# Reading a nanobody interface on a CBS domain-containing protein

The target is a CBS domain-containing protein from Hyphomicrobiales, possibly one domain of a longer chain. Both chains are numbered sequentially from their first residue.

Target sequence: MHQFLEQTVDRYMTRDVRTVSCDLTMDKLNDLFASDDFNAYPVVDDQREAIGLVTKFDFLKCFAITLSSVVPHYDELMRRAVSDVMIHEFIYVGPTTKLARVLQLMVEHRLRSIPVMGGGRNLVGIISREDVMRALRDSTRGD

Starting nanobody: EVQLVESGGGVVQPGGSLRLSCVASRITRKLYSMAWYRQTPGNQRDWLATILRSGDANYADSVKGRFTVSRDNAKNTVYLQMNSLRPEDTALYYCRDSVRGYWGQGTLVTVSS

A model of the two together, with the target as the first chain:
């Protein structure tokens, strides 16, 4: 367990991050969620800087019926841009952030994955609950 | 620190037209997706239209055919042309920088006889 507290994000993060454009439409995002086994995509601009995050939960929130509303027009929702519905102020960490801090953030904010940012808004990876669980297993087995 | 300022609101008769403008300033990067919303008292802001940097536009069904969004990227300005206005179009109209999540302060449109 002490060894886990000293581990950093860069050792366990996924470096080949699947991203989406801010101009992508919601119907295309739906296609990506259907074909991939990812719960979230960082959103990038034309300079590949991370500007937002879109999750399956954020996608589904757009289609939720409110207590005070008539059923939404799903076709018009599918034509909207990802940038209209993405999380703008998303939680992120750096590559040298301790895994214990990542775990705190995941628990406190109920996050499934956290983008990893280098200098500026340079996206360098993503760290998931599964990555943290792998680090815990490694630390408790002595393997 | 993007600042969005809407203008062009006013009072108009049913069936009339107005053109709203949204000027963005303090921009350190390009404007990408820009959107128009409206709000009546006590209600959520309703999405009306989004325009991509390319100029491609999408509309809510309630305004399709009556409203047209356009942009001038050189002037960092987005427009909303509103035709065939109805009393139910009375609202505070906001533009939004969808990428940065900023809102303007709004411009009031009143449609009444």

Everything below, structures and outcomes alike, is computed: a structure prediction model's confidence in the interface stands in for binding, and nothing here is measured.

## The far end of CDR2

Start with the nanobody as given, the first parent. Y59 sits at the end of its CDR2. Is binding better after a swap of Y to W at position 59, or not? Not better; the prediction is essentially unchanged. In the parent, Y59 reaches the target's R79 through a hydrogen bond from its own backbone, and W59 keeps that bond. The side chain has no listed contact of its own, which probably explains why trading one large aromatic for another matters so little. The parent stays as it was, with Y59.

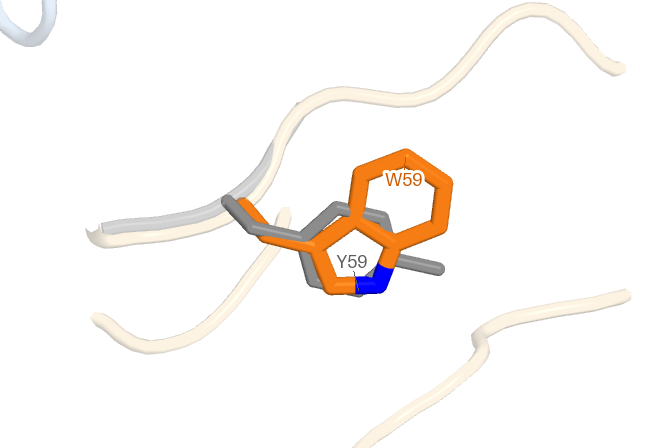
Y to W at position 59, with the old side chain gray and the new one orange; target residues would be blue, but none is close enough to be drawn. These views use one predicted model apiece and draw its polar contacts as dashes; only those that persist from model to model count as bonds in the text.

## The middle of CDR1

Now move to CDR1, where S33 is a small polar residue. What happens to binding in the variant with S to V at position 33? It likely goes up. S33 hydrogen-bonds to the target's D23 and S83. V33 gives up both bonds and instead rests against D23 and A81. A plausible reading is that a compact nonpolar side chain suits the neighborhood of the target's alanine better than a hydroxyl does. This variant becomes the new parent, so V33 is carried forward.

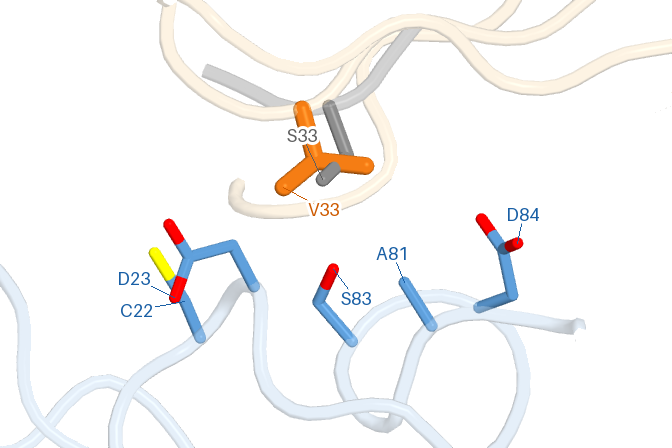
S to V at position 33, with the target's C22, D23, A81, S83 and D84.

## Along CDR3

R100 lies in CDR3, the loop that often dominates a nanobody's binding. Can the variant with R to Y at position 100 out-bind the parent? No, it is predicted to fall short. The contacts don't explain why: R100 only grazes the target's H88, while Y100 comes marginally close to D45 and I51 as well as H88. One possibility is that losing a positive charge near the acidic D45 costs more than the aromatic ring returns. R100 stays.

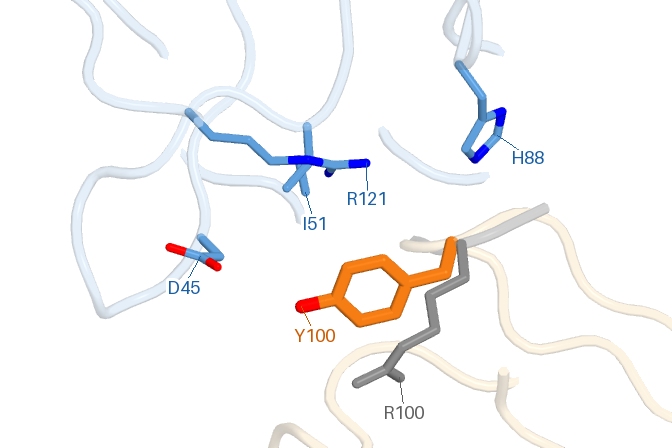
R to Y at position 100, with the target's D45, I51, H88 and R121.

Four residues earlier in the same loop is another arginine. Rate R to G at position 96 as positive, negative or null for affinity. Strongly negative, most likely. The side chain of R96 hydrogen-bonds to the backbone of the target's D84. Glycine has no side chain with which to replace that bond, and the model no longer places residue 96 with any confidence. Losing the anchor is the likely cause, and the parent keeps R96.

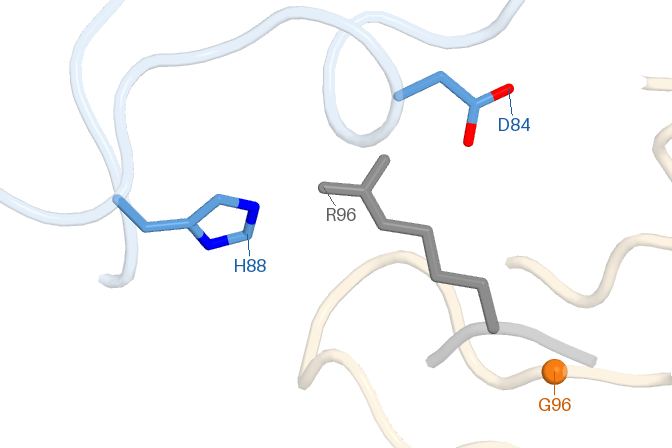
R to G at position 96, with the target's D84 and H88.

The next swap is much gentler on paper, adding a single carbon to a nonpolar residue. Is binding better after V to I at position 99, or not? Not. It's predicted to be far worse. V99 nestles against the target's C22 and I51, and its backbone hydrogen-bonds to H88. With isoleucine, the model cannot settle on a position for the residue, so there are no new contacts to compare. Since polarity hardly changes, the extra size is the natural suspect: the space here may be too snug for it. V99 remains.

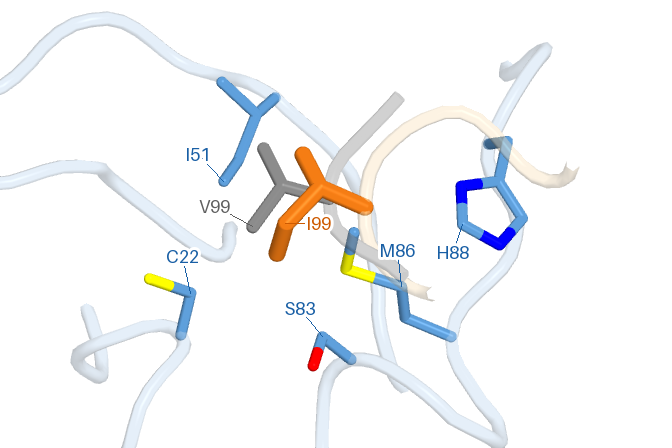
V to I at position 99, with the target's C22, I51, S83, M86 and H88.

Next door is S98. What happens to binding in the variant with S to D at position 98? It likely goes down, and by a lot. S98 touches the target's S83 and D84, hydrogen-bonds to D84, and makes a backbone hydrogen bond to H88. Aspartate would bring a negative charge up to D84, which is already negative. Repulsion between the two probably accounts for the drop, though the variant's placement is too uncertain to show it directly. The parent keeps S98.

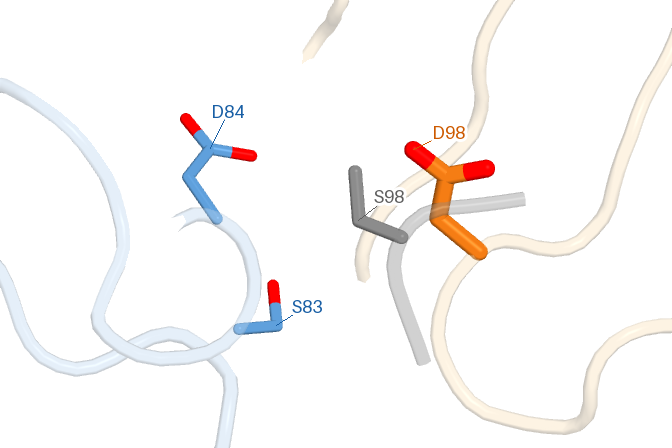
S to D at position 98, with the target's S83 and D84.

## CDR1 and CDR3 together

Two swaps now arrive at once: V to T at position 33 and R to Y at position 100. Can this variant out-bind the parent? No, it is predicted to fall far short. V33 rests against the target's D23 and A81, and threonine has nearly the same size but adds a hydroxyl. Y100 on its own already looked worse in this same parent, and the pair looks worse still. That hints that T33 adds harm, perhaps through its polarity, but T33 is never tested alone, and neither new residue is placed confidently. The parent is unchanged.

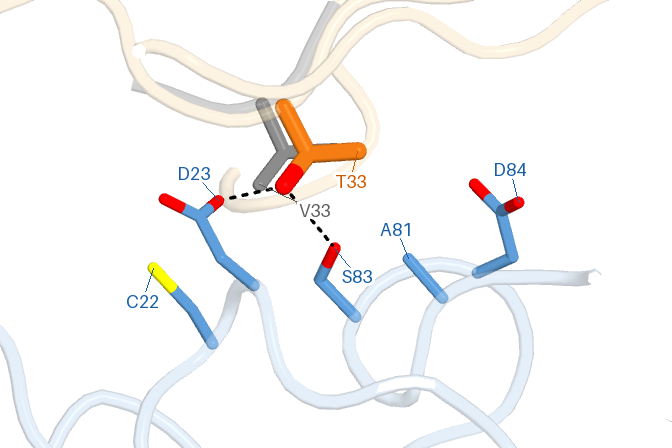
V to T at position 33, from the variant that also carries R to Y at position 100, with the target's C22, D23, A81, S83 and D84.

## The front of CDR2

Another pair falls in CDR2: T to R at position 50 and R to S at position 53. Rate the double swap as positive, negative or null for affinity. Positive, most likely. T50 hydrogen-bonds to the target's D84, whereas R50 reaches the backbone of R79. R53 has no steady contact, whereas S53 hydrogen-bonds to D23 through both its side chain and its backbone. Elsewhere, the binder's R96 gains a salt bridge with D84. The new bonds offer a reasonable explanation, but the two swaps come together, so neither can claim the credit. Both are carried forward in the new parent.

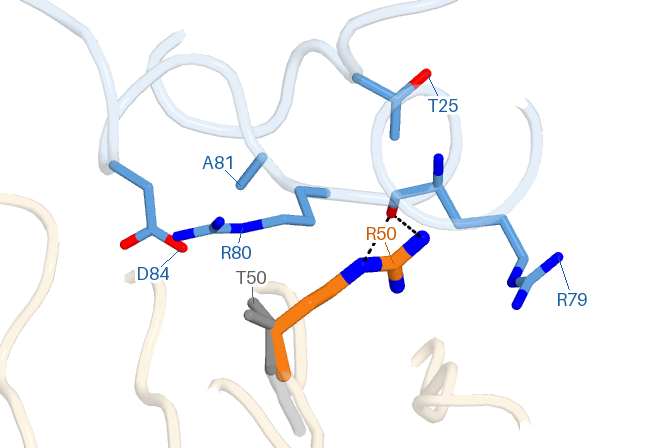
T to R at position 50, from the variant that also carries R to S at position 53, with the target's T25, R79, R80, A81 and D84.

## CDR3 in the new setting

The parent has changed, so an old question is worth asking again. Is binding better after R to Y at position 100, or not? Not. It's predicted to be far worse, a larger drop than before. R100 still only skims the target's H88, and Y100 now has no reliable placement. The contacts leave the size of the loss unexplained, though a missing positive charge near D45 remains a possible factor. R100 stays again.

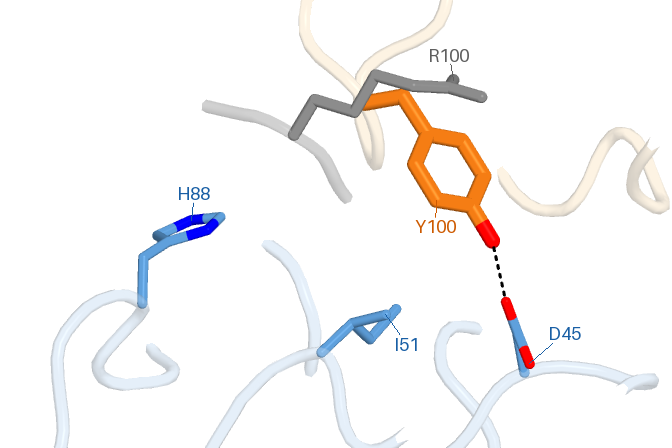
R to Y at position 100 in the newer parent, with the target's D45, I51 and H88.

## The tip of CDR1

Y32 is an aromatic residue with a polar hydroxyl, in CDR1. What happens to binding in the variant with Y to L at position 32? It likely goes up. Y32 lies against the target's C22, D45 and D46 and hydrogen-bonds to D46. L32 loses that bond and the touch on D45, but keeps C22 and D46. The binder's V33 also now meets C22, and its Y37 meets D84. The likely lesson is that a smaller, purely nonpolar side chain fits beside C22 well enough to repay the lost bond. L32 joins the new parent.

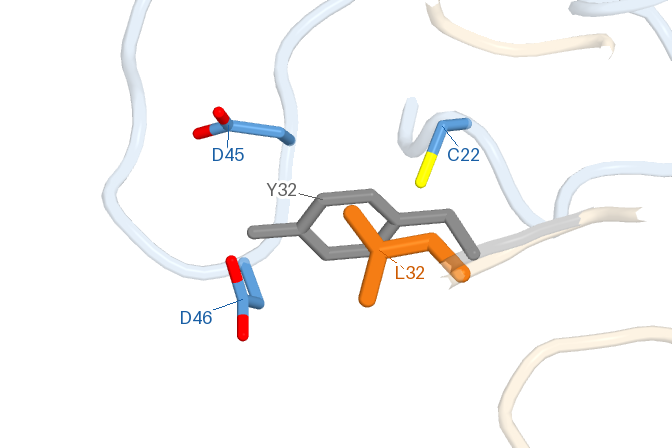
Y to L at position 32, with the target's C22, D45 and D46.

## CDR2 again, with CDR1 alongside

S53 came in with R50, and now it is changed alone. Can the variant with S to L at position 53 out-bind the parent? No, it is predicted to fall far short. S53 hydrogen-bonds to the target's D23 with both side chain and backbone, and L53 has no steady contact at all. Leucine's side chain cannot hydrogen-bond, so it is a poor partner for a charged aspartate. S53 stays.

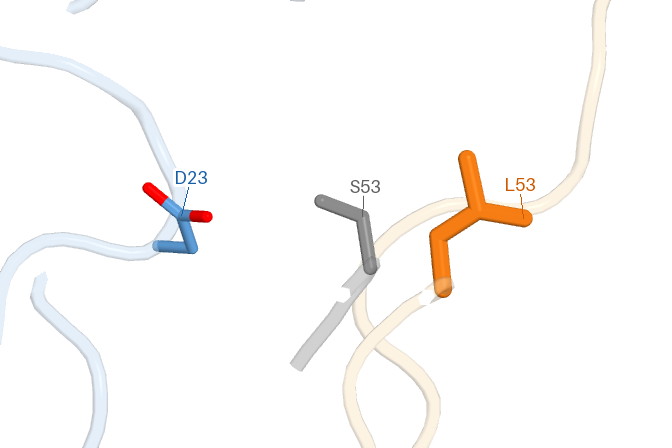
S to L at position 53, with the target's D23.

The following variant combines V to Q at position 33 in CDR1 with S to H at position 54 in CDR2. Rate the pair as positive, negative or null for affinity. Strongly negative, most likely. V33 sits against the target's C22 and D23, while S54 is only marginally near D23. Glutamine puts a longer, polar side chain where a compact nonpolar one was, which may well hurt. Still, histidine is also new, the model places neither residue confidently, and the blame cannot be divided. The parent keeps V33 and S54.

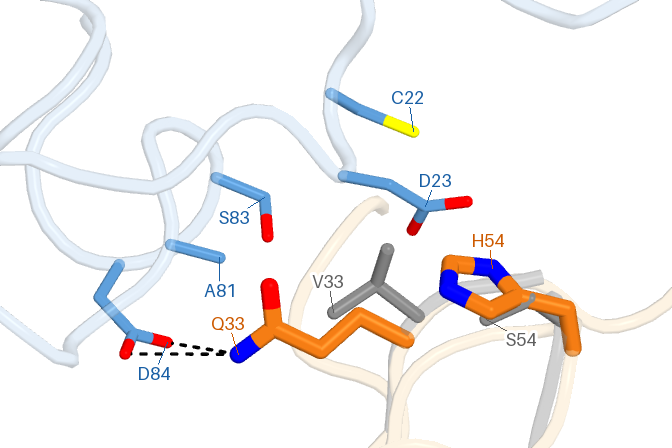
V to Q at position 33 and S to H at position 54, with the target's C22, D23, A81, S83 and D84.

Position 59 also deserves a second look in the changed parent. Is binding better after Y to W there, or not? Not better; again the prediction is about the same. The backbone hydrogen bond to the target's R79 survives the swap, as it did the first time. That fits the idea that the backbone does the work here and either aromatic side chain is tolerated. Y59 stays in the parent.

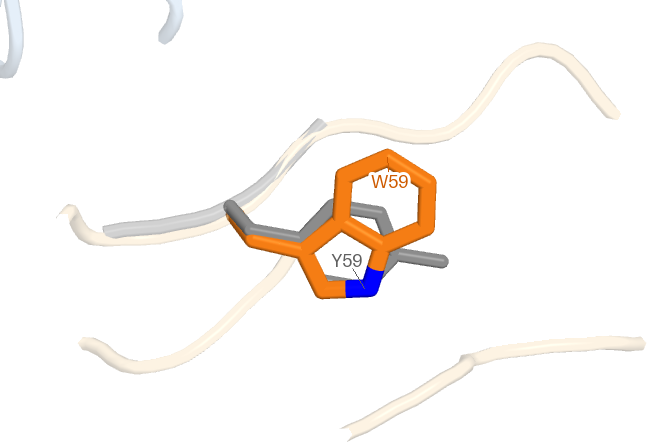
Y to W at position 59 in the newer parent; no target residue is close enough to be drawn.

Now V to I at position 33 comes with R to A at position 50. What happens to binding in this double variant? It likely goes down, and steeply. V33 touches the target's C22 and D23, and the side chain of R50 hydrogen-bonds to the backbone of R79. Alanine is too short and nonpolar to replace that bond, which is one probable cost. Isoleucine's added bulk could be another, but the swaps are not separated and neither residue is placed with confidence. V33 and R50 remain.

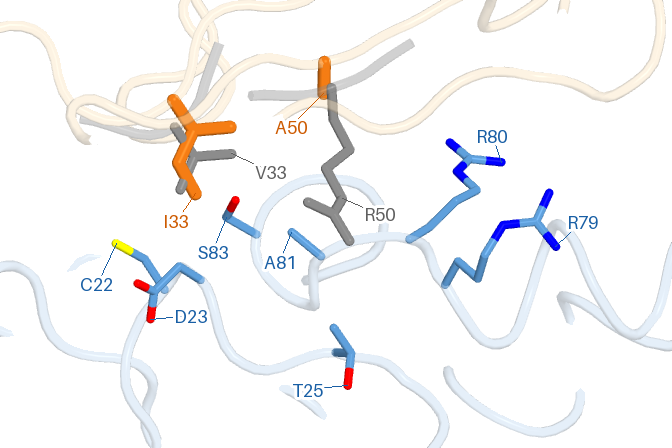
V to I at position 33 and R to A at position 50, with the target's C22, D23, T25, R79, R80, A81 and S83.

## Two nonpolar contacts at once

Last come L to I at position 32 in CDR1 and V to A at position 99 in CDR3. Can this variant out-bind the parent? No, it is predicted to fall short. I32 still meets the target's C22 and D46, and adds D45. A99 loses V99's contact with C22 and I51, though its backbone hydrogen-bonds to H88. Salt bridges from the binder's R29 to D45 and K30 to D46 vanish, while R100 gains one with D45. Alanine's smaller nonpolar surface is a reasonable suspect, but the pair leaves each swap's share unknown. The parent stands.

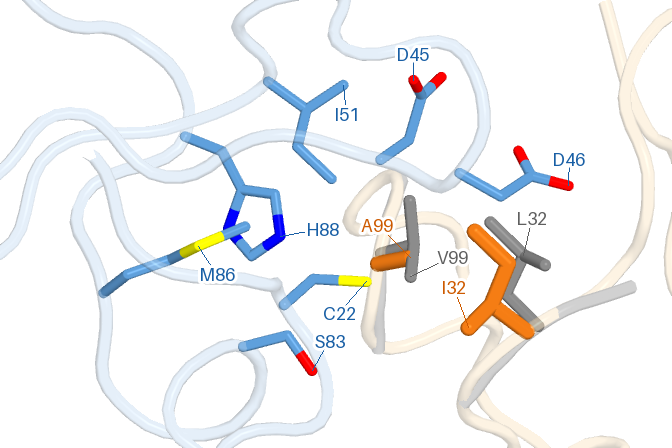
V to A at position 99 and L to I at position 32, with the target's C22, D45, D46, I51, S83, M86 and H88.

## The design that remains

The overall best is the parent with L32, V33, R50 and S53. It is predicted to be far better than the starting nanobody, with moderate confidence in its modelled interface.

Final nanobody: EVQLVESGGGVVQPGGSLRLSCVASRITRKLLVMAWYRQTPGNQRDWLARILSSGDANYADSVKGRFTVSRDNAKNTVYLQMNSLRPEDTALYYCRDSVRGYWGQGTLVTVSS

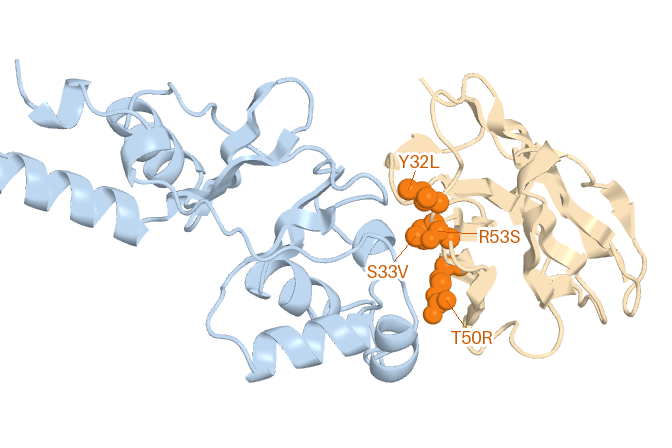
The whole final complex, target pale blue and binder pale orange, with the side chains that differ from the start as orange spheres.

## What this target wants from a binder

The predictions favor compact nonpolar side chains around the target's C22. At position 33, valine beats serine; threonine, glutamine and isoleucine all appear in losing variants, but always with a second swap, so their own effects stay uncertain. At position 32, leucine beats tyrosine, with isoleucine untested alone. At position 99, valine looks closely matched: isoleucine alone is much worse, and alanine appears only in a losing pair.

Around the target's D84 and R79, they favor side chains that can hydrogen-bond. R96 holds D84 and should not be cut back to glycine. S98 suits its place beside D84, where an added negative charge is best avoided. R50 reaches the backbone of R79, though its value is never isolated. Position 59 works through its backbone and accepts tyrosine or tryptophan.

At the target's D23, a small polar residue is favored: S53 bonds to it, and leucine there is much worse. Near the acidic D45, D46 and E49, the positive R29 and K30 form salt bridges in the final model, and keeping R100 is favored over tyrosine, even though its contacts don't fully say why.